# Shaping a minibinder for an Orf172 domain protein

The target is a Rhodanobacteraceae protein annotated as containing a bacteriophage T5 Orf172 DNA-binding domain, and the sequence used here may be only part of it. The site is mostly helical, with a mix of aromatic, aliphatic and charged side chains.

Target sequence: MEDDAPYPRFASRGKAYVYVLPCRDEDLLKVGFSRDPFTRFSTLHRRFYDFFDLERGLLLDAELVVHARRIERRLIETFSEQRAMAPLVVPVSAAGHTEWYRGVHAEVAALLDDVASAEGLTLDRSLVPWLRGYLNERADRLHDWSARIVDTLDWAAHNAPDDRGAERLRRALIDTLDMFIAAGVSVEPLLPDRVVEWYANGAHRRLFD

Starting binder, 76 residues: GVLARAAKAIIELIDESGDSSSSAKEFKALMSKLVADDDDDDEDSSVLMSQFLFFPEPADPFLDLLREVMEEEAEQ

Co-folded model of the target and the binder:
């Protein structure tokens, strides 16, 4: 039975992280743990790199899921009186409606410092270098991928102008490139010239939304 | 819609190839979510599309299939 599942035992032994995501320009933050912080942040908000203040973000490498759960529980219990409601923009389907706190970023950071020191764990005090490293490791296909998407969008503009799939594809490429820029990764060397032009022309509408 | 049809096609192609790698399994899970979310206009599919950067091998055939599905629908 459990041999074929992602399996409480194997999940407990897999690498896991405790994360803290402060909202930009607010004193509100999200606490949680994840084996895959990138996917988790993406499900909380499609533009998490813009919605959250990653410079104040915290990431603790807890080494194991069981450690991450224990540390997260300690945070929840310690700051229970500072719990706040989730932002309305966070989707219910993301399972992200709990574990929001207000006014405690410094205190949460200090607690995680103490945990990291006592247990010999690594604590990152900004999520920006983490995201930059994550994206740099996975950027090898961006050139060809982006070119193919722009080609498909150009075809659709001429041949299928009302297609919802084309619009979703357009948004995905813009969001991806915006994420690279937010992480401090220069996109021009990673992209064909026509994609750079496309992005410069198409991205202006996003700025006014 | 076209995303769901392409997702079904790539799932079948992966199954026929016999590729059982963890990358293939993760990509199939992503595509299965696209099939399930076909009628939904929310931001979930945008999130799923950006994850293509993490599955470069199957993403190329998916884009080919997506283009074929779009061309087929435009001809009707």

The binder meets the target mainly through helices 3 and 4, with help from the tip of helix 1 and an acidic loop. Every structure and binding effect here is computed, not measured. Each variant is built on and compared with the baseline, the best design so far. Swaps always name binder residues.

## Helix 3 and the turn into helix 4

The D42->S/S46->D/Q51->H variant is predicted to be a weaker binder than the starting baseline. Beforehand, binder D42 has no steady contact, S46 only grazes target R46, R171, A172 and D175, and Q51 brushes target T39. The variant has no reliable pose, so contacts cannot explain the loss. The baseline stays.

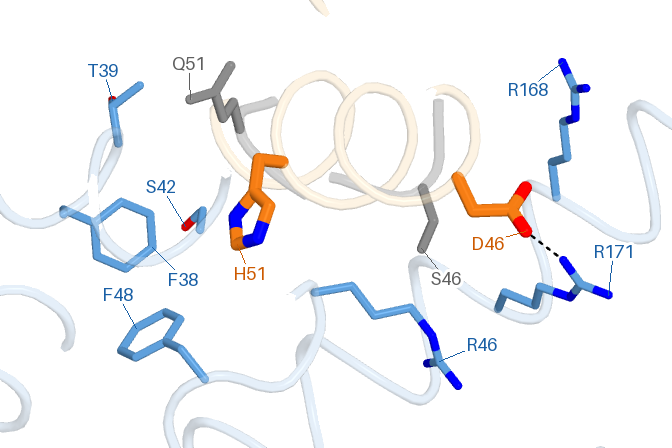
S46->D and Q51->H near target T39, R46 and R171, with old side chains gray, new ones orange and target residues blue. Throughout, dashed lines are the polar contacts of just the one model drawn; the text follows the consensus of the predictions, so the two can differ.

The S50->R/L53->N/D60->M variant's predicted affinity rises above the baseline. Binder M60 gives up aspartate's salt bridges to target R141 and R148 and lies against D144, W145 and R148. A flexible, nonpolar chain plausibly suits that tryptophan and the arginine's hydrocarbon stem. Binder N53 leaves target L142 for F38 and forms backbone hydrogen bonds with R138 and R141, while binder R50 makes only glancing contact. No swap can be credited alone, and all three enter the baseline.

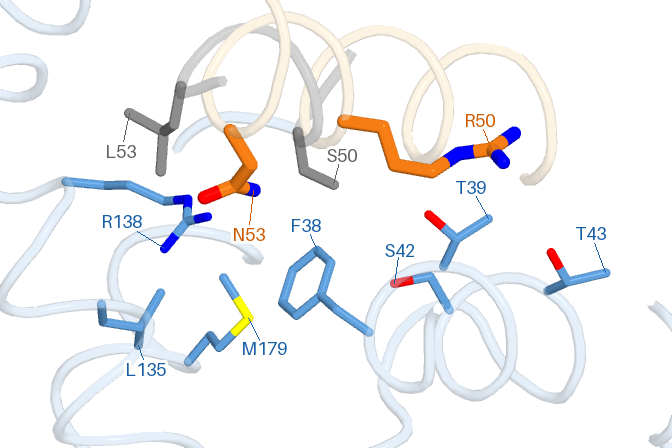
L53->N and S50->R near target F38, T39, S42 and R138.

Binding with D42->S/N53->M is predicted to improve. The pose shifts, and binder M53 nestles among target F38, Y134, L135 and R138, keeping the backbone hydrogen bond to R141. Methionine probably fills this largely nonpolar patch better than asparagine. Binder S42 rests against target R46, without aspartate's salt bridges to R46 and R171, and binder S45 gains a hydrogen bond to target D175. Both swaps carry forward.

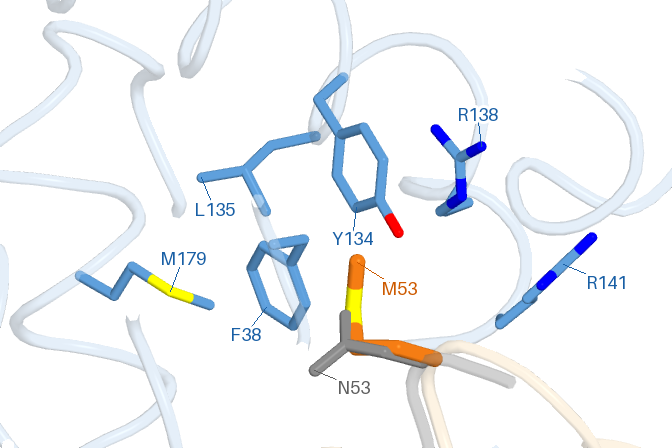
N53->M among target F38, Y134, L135, R138 and R141.

## Helix 4 and the acidic loop

Carrying V2->K/P56->A/M70->K, the binder is predicted to be much weaker than the baseline. Binder V2 only skims the target, but P56 sits against target R141, and M70 against T152, W155, D163 and A166. No dependable pose emerges. Putting a charge where methionine covers a tryptophan could be costly, though the other swaps may contribute. All are dropped.

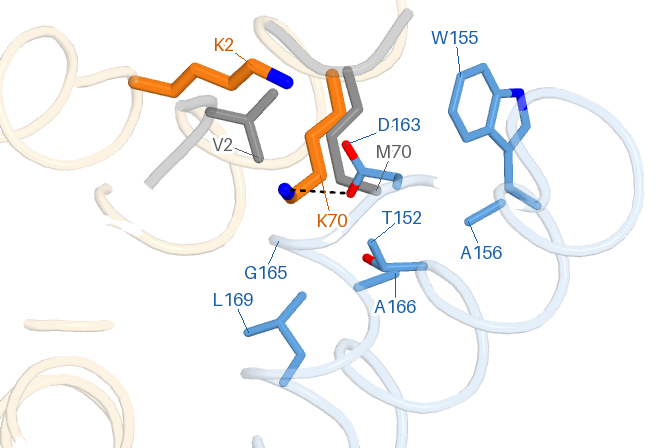
M70->K and V2->K near target T152, W155, D163 and G165.

The S23->M/S45->H variant is expected to show weaker binding than the baseline. Binder position 23 has no steady contact in either form. Binder S45 touches target R46 and hydrogen-bonds to D175, whereas histidine leans on R168 instead. Binder R50 also loses target T39. The small hydroxyl may simply fit beside D175 better than a ring does, and serine stays.

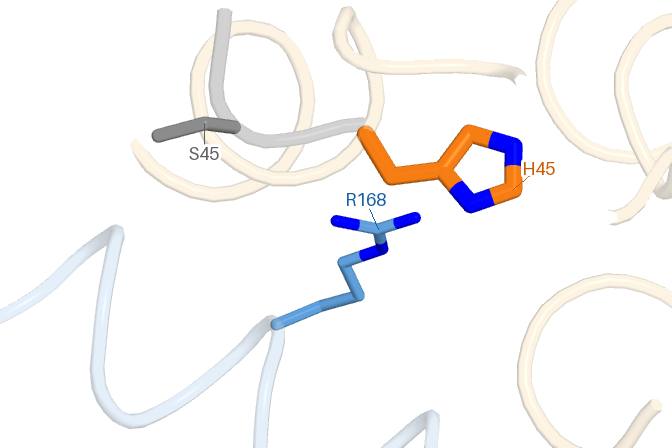
S45->H beside target R168, with the old binder laid onto the new pose.

The D41->Y/R67->E variant is a far weaker binder than the baseline in the predictions. It removes binder D41's salt bridges to target R164 and R171, along with the binder arginine that lies across target T152 and W155. Tyrosine cannot supply the negative charge, and glutamate is a poorer partner for an aromatic face. Either could matter, but there is no trustworthy pose to inspect, and neither is kept.

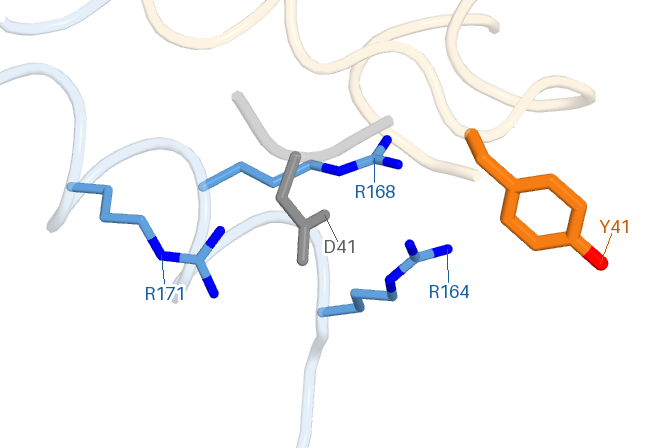
D41->Y near target R164, R168 and R171, with the variant laid onto the earlier design's pose.

The D41->S/D44->E/M70->Q variant's computed affinity sinks far below the baseline. Binder S41 and E44 make no steady contacts, so the aspartates' salt bridges to target R164, R168 and R171 vanish. Binder Q70 keeps only target W155 from methionine's broader footprint, and binder L63 loses target W145. Charge pairing and nonpolar packing suffer together, which likely explains the drop. The baseline is unchanged.

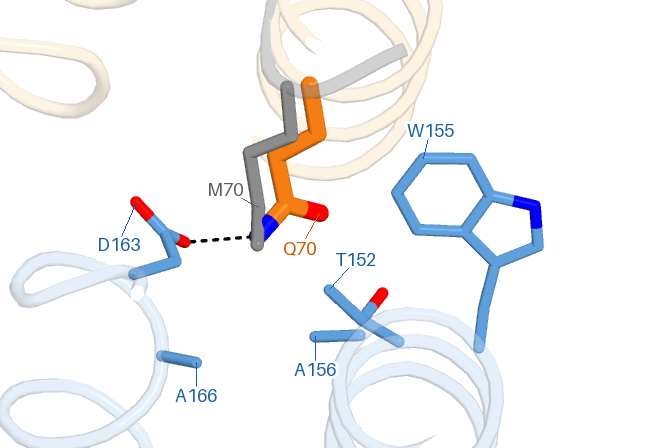
M70->Q near target T152, W155, D163 and A166.

Binding with D39->Y/F55->R/L66->Y is predicted to worsen sharply. Binder positions 39 and 55 have little contact before or after. Binder Y66 keeps leucine's partner, target L169, adds T152 and G165, and hydrogen-bonds to D163 and the A166 backbone. Yet the pose shifts, separating binder D44 from target R168 and binder S45 from target D175. Local gains apparently fail to offset the wider rearrangement, and the swaps are discarded.

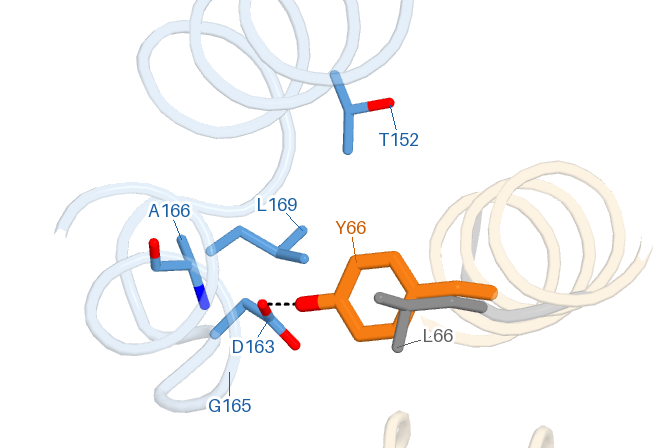
L66->Y among target T152, D163, G165, A166 and L169.

## The middle of helix 3

Carrying S46->D/M49->I, the binder is expected to be far weaker than the baseline. In a shifted pose, binder D46 forms a salt bridge to target R171, where serine had only skimmed S42 and T43. Binder I49 touches target R168 and A172 instead of methionine's F38 and M179. Binder D41 loses its bridge to target R164, and D44 its bridge to R168. The new charge pair seems a poor trade for the old arrangement, which stays.

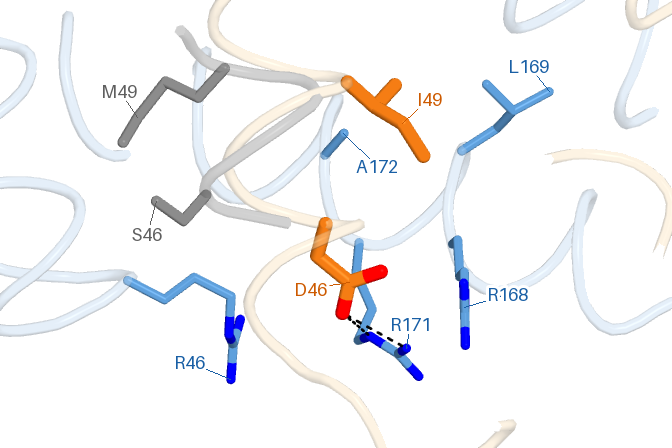
M49->I and S46->D near target R168, R171 and A172, with the old binder laid onto the new pose.

The L48->F/M53->W variant is predicted to show much weaker binding than the baseline. Binder L48 sits against target L169 and A172, but F48 finds no steady partner. Binder W53 reaches target W145, T176 and F180 while leaving F38 and Y134. The pose moves, breaking the holds of binder D44 and S45 on target R168 and D175. Tryptophan may be too bulky for methionine's niche, though the pair cannot be separated. Neither is retained.

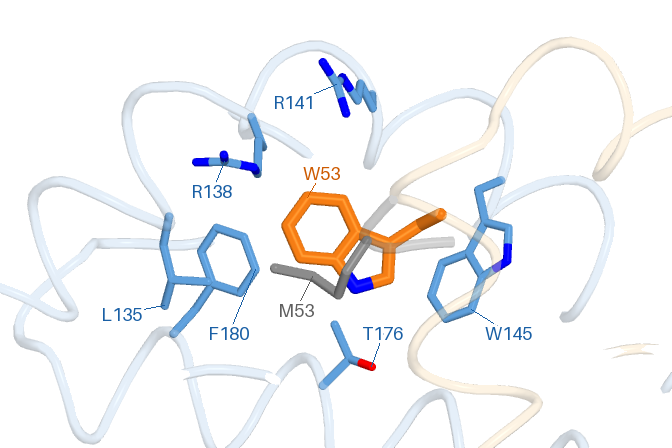
M53->W among target L135, R138, R141, W145, T176 and F180, with the old binder laid onto the new pose.

The D38->N/L48->F variant is modelled as a far weaker binder than the baseline. Binder D38 has a backbone hydrogen bond with target R168, which N38 merely grazes. Binder F48 again lacks steady contact, and the pose shifts with the same losses at D44 and S45. Removing a negative charge near target arginines may hurt, as may the larger ring. The baseline stands.

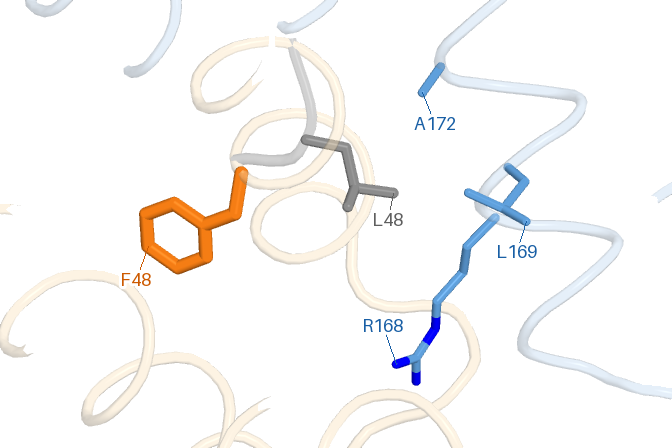
L48->F near target R168, L169 and A172.

## Around target W145 and W155

The M60->D/E71->V variant's predicted affinity falls far below the baseline. Binder D60 regains a salt bridge to target R148 but gives up methionine's contact with D144 and W145. Binder V71 touches target W155, as glutamate did. The pose shifts, and binder D44 and S45 lose their usual partners. This fits a preference for nonpolar packing at position 60, without isolating it. Both swaps are dropped.

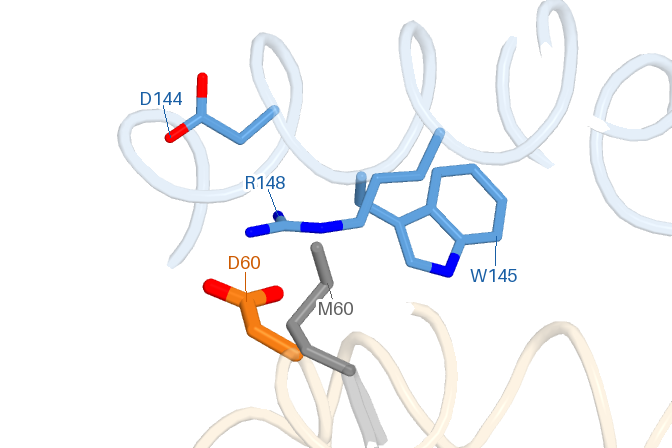
M60->D beside target D144, W145 and R148.

Binding with E26->A/R67->P is computed to worsen greatly. Binder E26 only brushes target R9, and alanine has no steady contact. Binder P67 loses arginine's contact with target T152 and W155, and the pose moves. Proline lacks a backbone NH and tends to disrupt helices, making it the likelier cause. The baseline remains.

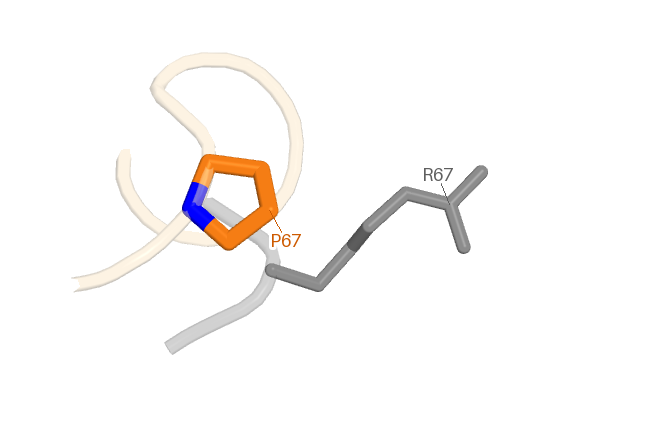
R67->P with the old binder laid onto the new pose and no target residue near enough to draw.

Carrying S46->A/L48->F, the binder is predicted to be stronger than the baseline. Binder A46 settles against target S42, which serine only grazed. This time binder F48 keeps leucine's partners, target L169 and A172, and reaches W145 too. Binder S45 and M49 gain packing against target D175. Since F48 has no steady contact in the earlier pairings, its value seems to depend on context. Small, helix-favoring alanine may help seat it. Both swaps join the baseline.

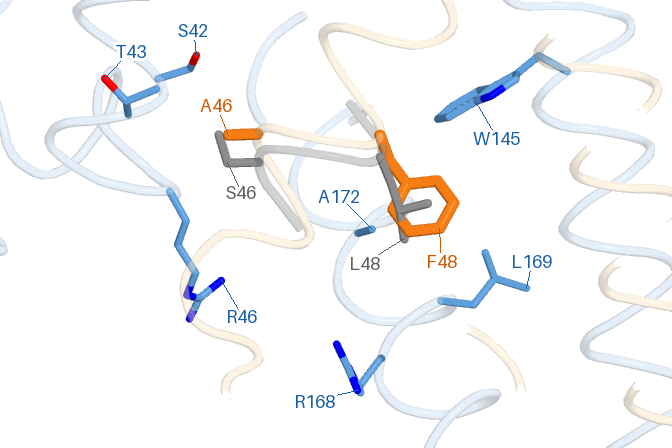
L48->F and S46->A near target S42, W145, L169 and A172.

## Position 67 and the R168 edge

The R67->Y/E73->Y variant is expected to show far weaker binding than the baseline. Binder R67 lies on target T152 and W155, while binder E73 sits near the like-charged target D163. Relieving that repulsion might seem useful, but the variant yields no credible pose, so contacts leave the loss unexplained. Neither tyrosine is kept.

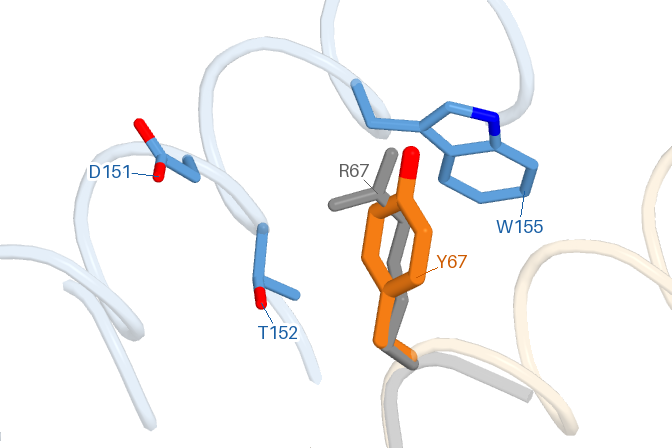
R67->Y near target D151, T152 and W155.

The D44->E/R67->K variant is predicted to be a much weaker binder than the baseline, although both charges are preserved. Binder K67 still touches target T152 and W155. Binder E44, however, abandons target R168 for a hydrogen bond to S93, and the shifted pose strips binder D38 of its links to target R164 and R168. Both variants with E44 lose its salt bridge, suggesting that side-chain length matters here. The baseline is retained.

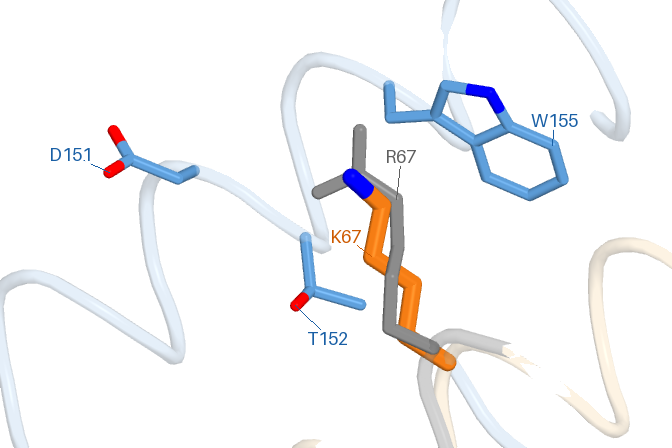
R67->K near target D151, T152 and W155.

The L3->Q/D39->Q variant's modelled affinity drops far below the baseline. Binder Q3 stays against target R168 and adds a hydrogen bond, but Q39 loses aspartate's backbone hydrogen bond with target R164. Binder D38 loses its own hydrogen bond to R164, and V2 leaves target G165. Despite a new salt bridge from binder D41 to target R168, this edge probably loosens. The swaps are not kept.

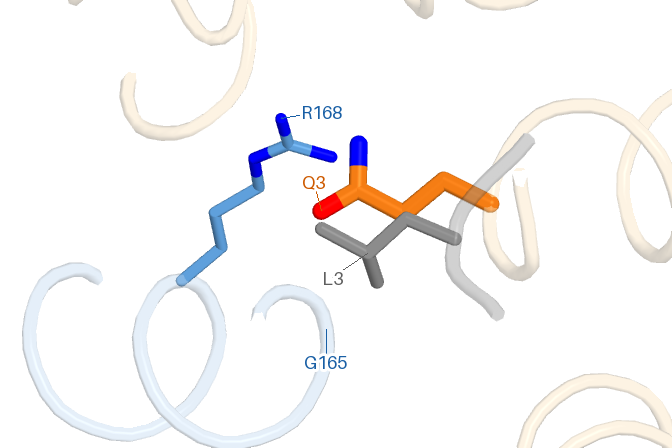
L3->Q beside target G165 and R168.

## What this target wants

The best design carries D42->S/S46->A/L48->F/S50->R/L53->M/D60->M. It has a confidently modelled interface and is predicted to bind far better than the start.

Final sequence: GVLARAAKAIIELIDESGDSSSSAKEFKALMSKLVADDDDDSEDSAVFMRQFMFFPEPAMPFLDLLREVMEEEAEQ

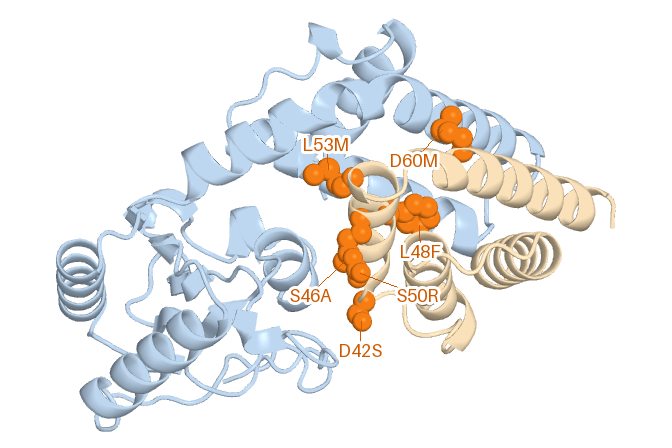
The final complex, with the target pale blue, the binder pale orange and side chains that differ from the start shown as orange spheres.

The predictions favor a broad nonpolar core. Binder M49, M53 and F54 gather around target F38, while binder F48, F52, M60 and L63 surround target W145. Flexible methionines suit positions 49, 53 and 60, and phenylalanine suits 48 when paired with alanine at 46. Along helix 4, the predictions favor keeping binder L66 against target L169, and R67 and M70 against T152 and W155.

At the rim, they favor short acidic side chains. Binder D38, D39, D41 and D44 engage the target's R164, R168 and R171 cluster, binder D64 pairs with target R148, and binder S45 offers a small hydroxyl to target D175.

The changes to avoid, judging from swaps made in combination, are neutralizing the acidic loop, lengthening binder D44, placing aspartate at 46 or tryptophan at 53, making 70 polar and replacing R67. A new salt bridge or hydrogen bond is a poor guide by itself, because several variants gain one and are still predicted to bind more weakly as established contacts come apart.